User: The target is Immunity protein 53 of a polymorphic toxin system, from the Chryseobacterium group.

Target sequence: MKLDIDIQNVIEFIIYSLPEDSILKCNLENISPGKWHSKAYYQFVDSTHANTPGSKWIFKENIILEHPKLGTLVLDILEKDQLGGIEFYELL

Starting minibinder: MHRRRLLRRISEEQVQEVADWAEENGFELVGVYDGKHYSAEKEAADGGETMVLEVRDGYLTLSAESSRPISRETAELQLRLARLLRQ

Predicted complex (target, then binder):
């Protein structure tokens, strides 16, 4: 059986991993579905005009987590602590 | 400003393991609170990149901040710490 990544399960892992007072944690509880941008990147927010005025994608920071099965996750965190996308480092 | 942060829940047993790792990798302790809470810092040789390691309330953070893109060495250091604690 090939690995099939359950994004909702990954989001639950991220929520579990974040401190209780994390604004990102709150934002993840109601996150809308995204889509795969590549085999290793799942995207929630359009990045076509990233980091320009008016764009929804204004980069803030990366957060690195270690998933017990999937390995290293690199999160793209946007302004207002929104999750822009998840990079699955082991699939690059 | 460029920022990259490793965030990890850790056990009490891992608190000392992280402290040992920090010492081995050139971090200097800058704050110790109650034996389970501490912070340590490391600065790149050229002074353009700083790293802050903090253990507090069962969480480890290793943050890197720089006026230029985070160096490959620093990104690899963060990944090594993340993988150390996987075991």
């Amino acid at each position: 059986m090939k690995l099939d990544i359950d994004i909702q399960n990954v989001i639950e892992f991220i929520i579990y991993s974040l401190p209780e007072d994390s604004i990102l944690k709150c934002n993840l509880e109601n996150i809308s579905p995204g889509k795969w941008h590549s085999k290793a990147y799942y995207q929630f927010v359009d990045s076509t005009h990233a980091n320009t005025p008016g764009s929804k994608w204004i980069f803030k920071e990366n957060i690195i987590l270690e998933h017990p099965k999937l390995g290293t996750l690199v999160l793209d965190i946007l302004e207002k602590d929104q999750l822009g996308g998840i990079e699955f480092y082991e699939l690059l | 400003m460029h920022r990259r942060r490793l965030l990890r829940r850790i056990s009490e047993e891992q608190v000392q393991e992280v402290a040992d790792w920090a010492e081995e990798n050139g971090f200097e302790l800058v704050g110790v609170y109650d034996g389970k809470h501490y912070s340590a810092e490391k600065e790149a040789a050229d002074g353009g990149e700083t790293m802050v390691l903090e253990v507090r309330d069962g969480y480890l953070t290793l943050s890197a901040e720089s006026s230029r893109p985070i160096s490959r060495e620093t990104a690899e250091l963060q990944l090594r710490l993340a993988r150390l604690l996987r075991q």

Model: All structures and binding outcomes discussed here are computed, not measured.

User: What does A82→R do in the binder's second helix?

Model: Predicted affinity falls sharply. A82 rests against target E66, whereas the arginine variant cannot be placed reliably on the target. There may be too little room for a long side chain. The starting design remains the parent sequence.

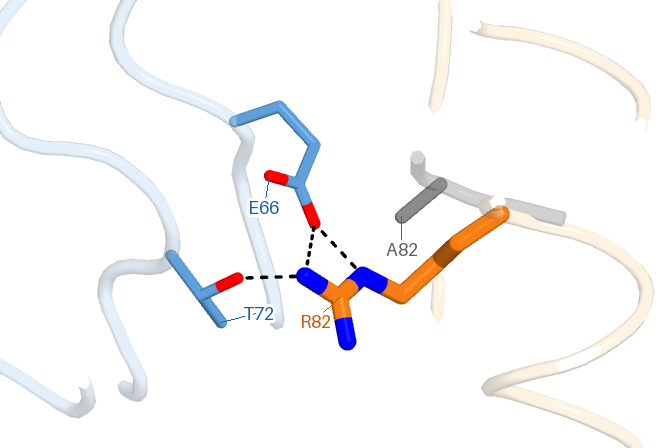
A82→R beside target E66 and T72, with the old side chain gray, the new one orange and target residues blue. These views use one predicted model apiece and draw its polar contacts as dashes; the text follows the consensus of the predictions, so the two can differ.

User: And R5→T, in the first strand?

Model: Predicted affinity rises, and this variant becomes the parent sequence. Threonine gives up a salt bridge to target E61 but keeps the backbone hydrogen bonds to N62 and I64. Its preference for strands, or simply its smaller size, may suit this pairing.

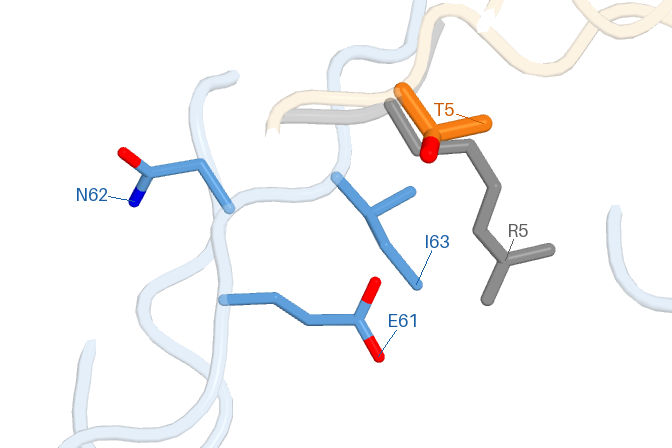
R5→T beside target E61, N62 and I63.

User: What about R9→M in the first strand with L79→A in the second helix?

Model: The pair is expected to reduce affinity and is dropped. Methionine still touches target Y16 but loses arginine's hydrogen bond to its backbone, while alanine loses leucine's faint contacts with target T72 and Y89. Binder L7 gains contact with target I63, and binder Q78 leaves target I64. Neither edit can be blamed alone.

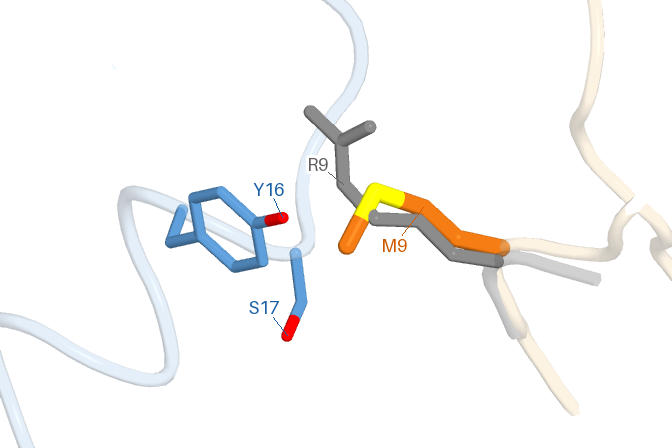
R9→M beside target Y16 and S17.

User: How does A75→F, in the second helix, fare?

Model: It is predicted to boost binding greatly and joins the parent sequence. Alanine makes no lasting contact, but phenylalanine reaches target I64, V74 and Y89, probably burying a hydrophobic patch. Binder R4 also gains a hydrogen bond to target N62, and binder L79 settles against target T72.

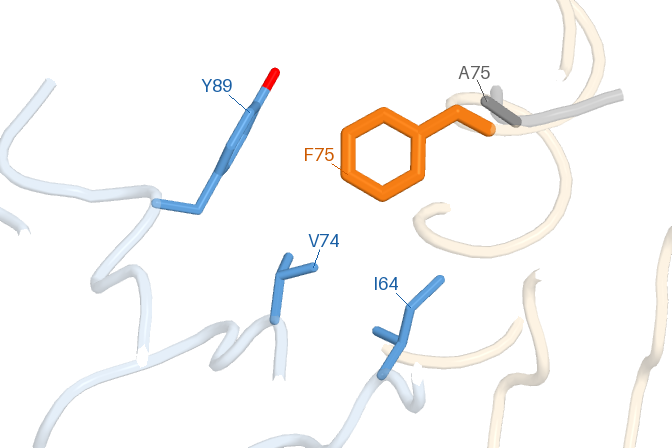
A75→F beside target I64, V74 and Y89.

User: What happens with R3→N, early in the first strand?

Model: The predicted effect is negative, so R3 stays. The backbone hydrogen bond to target N62 survives, but contact with E61 is lost, perhaps because asparagine is too short and polar to lie along that side chain.

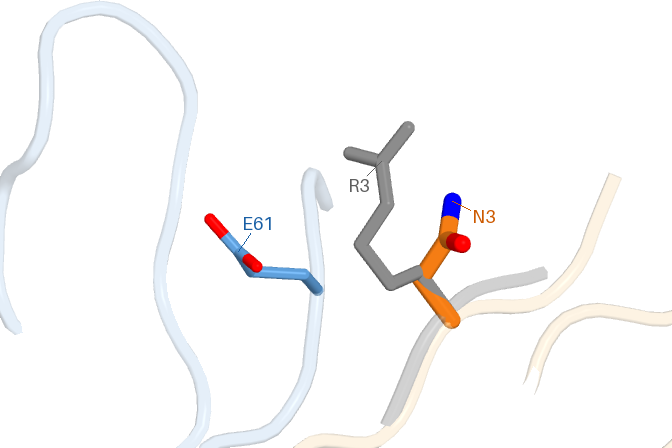
R3→N beside target E61.

User: And R9→F?

Model: Predicted affinity decreases steeply, and the edit is set aside. Phenylalanine meets target S17 in place of arginine's packing and hydrogen bond with Y16, and binder L7 loses touch with target L18. The rigid ring may fit poorly where a flexible chain can follow Y16.

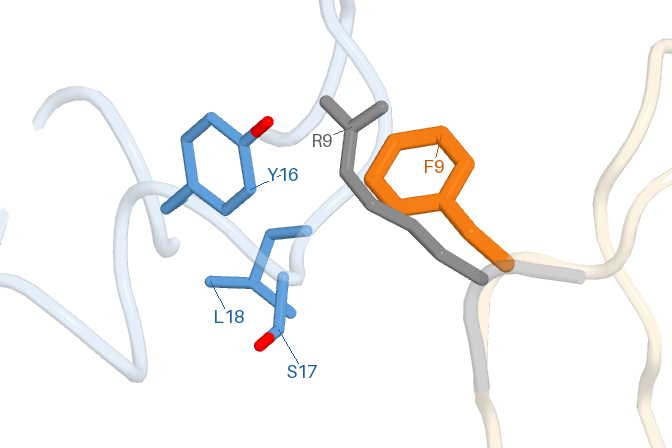
R9→F beside target Y16, S17 and L18.

User: What about the neighbouring edits R8→L and R9→M together?

Model: They are expected to enhance affinity, and both enter the parent sequence. Leucine lies against target E66, which R8 only grazes. Methionine keeps contact with target Y16 without the hydrogen bond, while binder L7 loses target L18. R9→M has now appeared in pairs with opposite outcomes, so its own contribution is unclear.

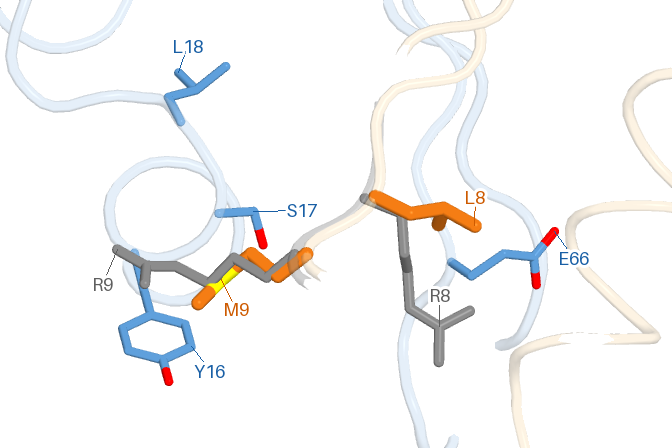
R8→L and R9→M with target Y16, S17, L18 and E66.

User: What does Y59→L do in the fifth strand?

Model: It is predicted to diminish binding, so Y59 is retained. Tyrosine covers target loop residues L18 and P19 and hydrogen-bonds to the L18 backbone. Leucine keeps only P19, suggesting that the ring's reach or its hydroxyl matters.

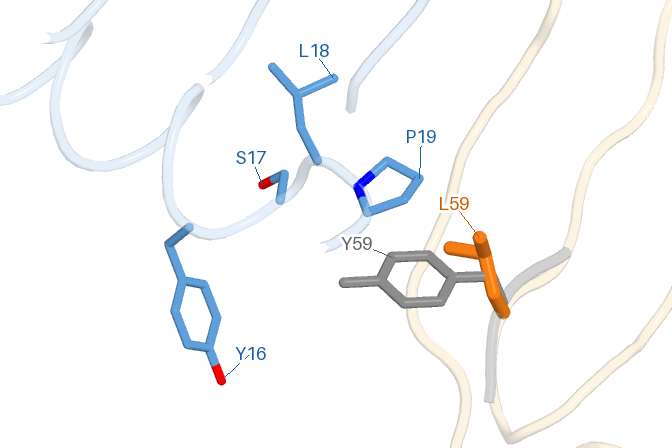
Y59→L beside target Y16, S17, L18 and P19.

User: How does R3→L compare with the parent sequence?

Model: Predicted affinity is about the same, and R3 stays. In the current parent sequence, arginine both lies against target E61 and forms a salt bridge with it. Leucine keeps that packing and the backbone bond to target N62. Taken with the asparagine variant, this suggests packing matters more than charge here.

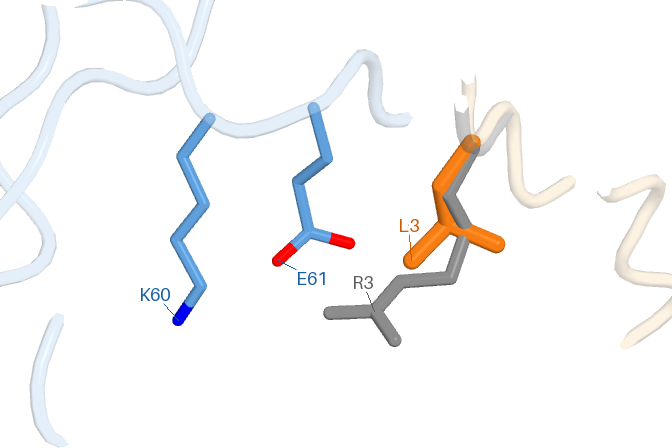
R3→L beside target K60 and E61.

User: And W21→F in the first helix, combined with Y59→L?

Model: Predicted affinity falls, and neither edit is kept. Position 21 has no stable target contact with either ring. L59 loses tyrosine's contacts with target L18 and only brushes P19, while binder M9 loses target Y16. This resembles Y59→L alone, leaving the effect of W21→F unresolved.

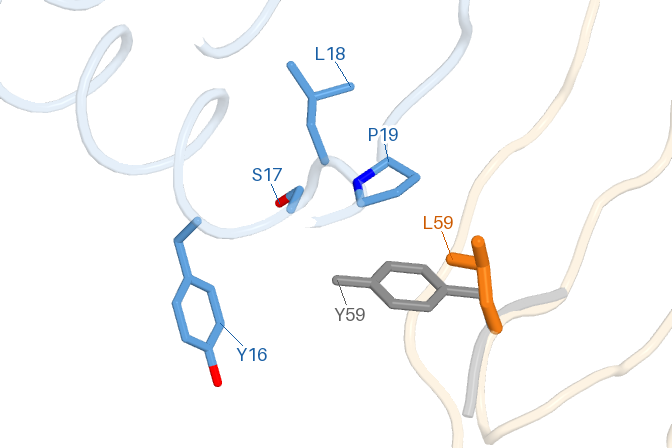
Y59→L in the paired variant, with target Y16, S17, L18 and P19.

User: What about A40→G, in the third strand?

Model: The predicted effect is neutral, consistent with neither residue engaging the target. The parent sequence keeps A40.

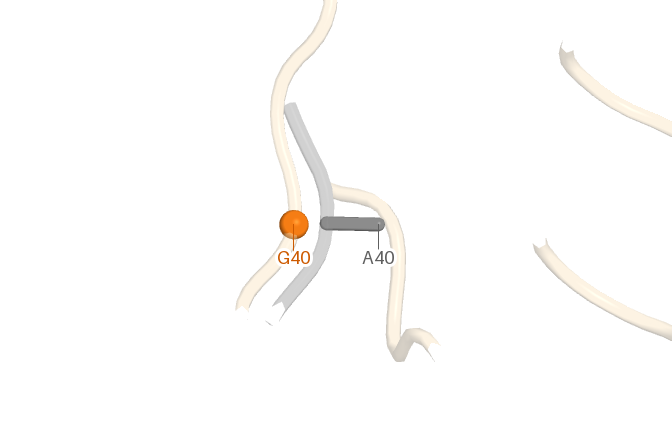
A40→G, with no target residue near enough to draw.

User: What does T5→S do?

Model: Predicted affinity holds steady, and T5 remains. Serine makes the same backbone hydrogen bonds to target N62 and I64, so threonine's methyl group appears dispensable.

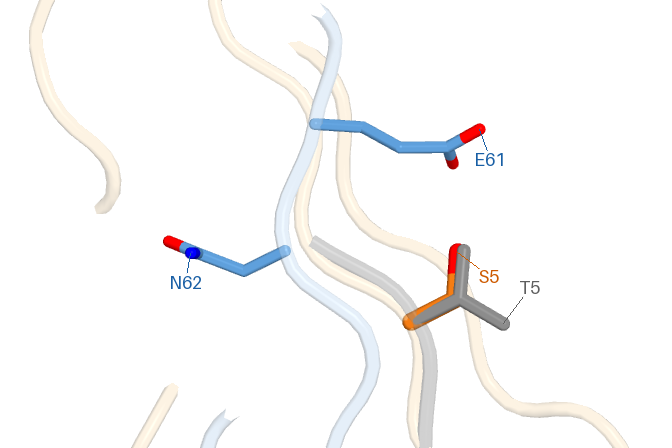
T5→S beside target E61 and N62.

User: How about L79→V?

Model: Little change in affinity is expected, so L79 stays. The shorter valine only skims target T72 and Y89, and binder Y59 loses its hydrogen bond to target L18. Binder R86 gains contacts with target E66 and P68, which may compensate.

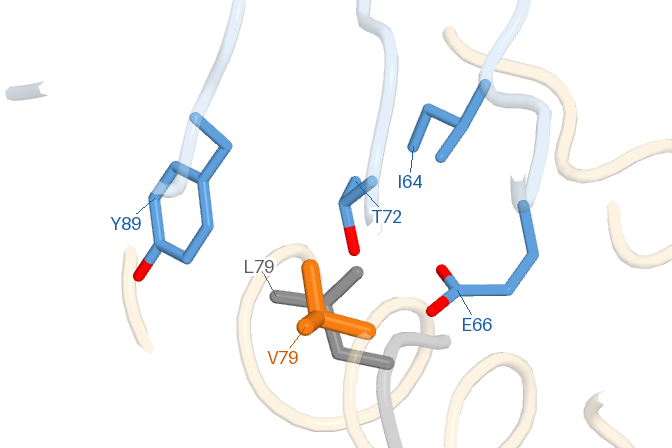
L79→V beside target I64, E66, T72 and Y89.

User: And L8→I?

Model: Predicted binding is essentially unchanged, and L8 is retained. Isoleucine loses leucine's contact with target E66, so that contact seems an unlikely explanation for the earlier pair's gain.

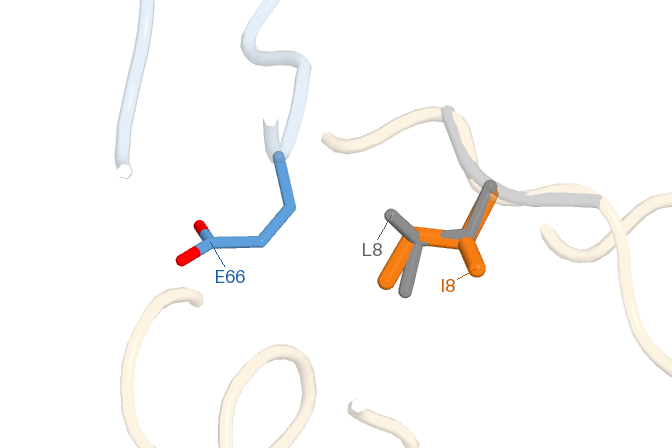
L8→I beside target E66.

User: What happens with T5→V?

Model: Predicted affinity stays level, leaving the parent sequence as it is. Valine preserves the backbone bonds to target N62 and I64 without a hydroxyl. Since threonine, serine and valine perform alike, compactness is their likeliest shared advantage over arginine.

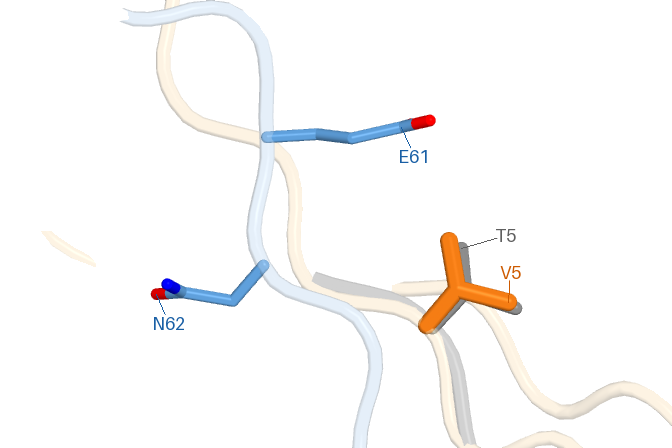
T5→V beside target E61 and N62.

User: What about L6→S with L8→F, both in the first strand?

Model: The predicted effect is strongly negative, and both are discarded. Serine scarcely reaches target I64, which L6 packs against, and binder Q78 loses that contact too. Phenylalanine keeps leucine's contact with target E66. Uncovering the hydrophobic I64 is a plausible cause, though neither edit is tested alone.

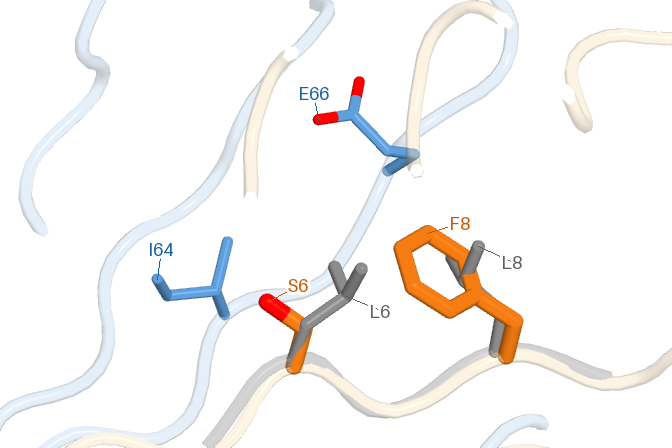
L6→S and L8→F with target I64 and E66.

User: Which design ranks highest, and what does this target want from a binder?

Model: The best design carries R5→T, R8→L, R9→M and A75→F. Its predicted affinity is far above the start's, and its interface is modelled confidently.

Final sequence: MHRRTLLLMISEEQVQEVADWAEENGFELVGVYDGKHYSAEKEAADGGETMVLEVRDGYLTLSAESSRPISRETFELQLRLARLLRQ

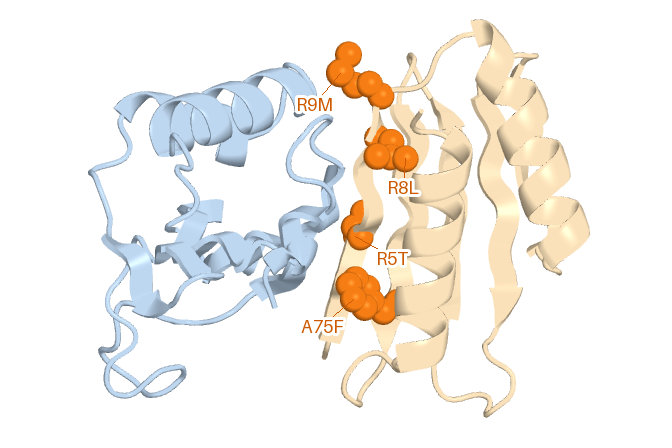
The final complex, with the target pale blue, the binder pale orange and side chains that differ from the start as orange spheres.

The predictions favor a first strand that pairs with target N62 and I64 through the backbones of binder residues 3, 5 and 7. Position 3 suits a side chain that can lie along target E61, such as arginine or leucine, and position 5 suits a compact one. Leucine or isoleucine serves at 8, with a flexible chain at 9 reaching target Y16.

They also favor hydrophobic cover around target I64: binder L6, supported by R4 and Q78, and especially F75, whose ring extends to target V74 and Y89. Binder position 79 accepts leucine or valine, while tyrosine at 59 holds the target's L18 and P19 loop.

The edits to avoid are arginine in place of the small A82, phenylalanine at 9, asparagine at 3, leucine at 59, and L6→S paired with L8→F. Close fit appears to count for more than salt bridges to target E61.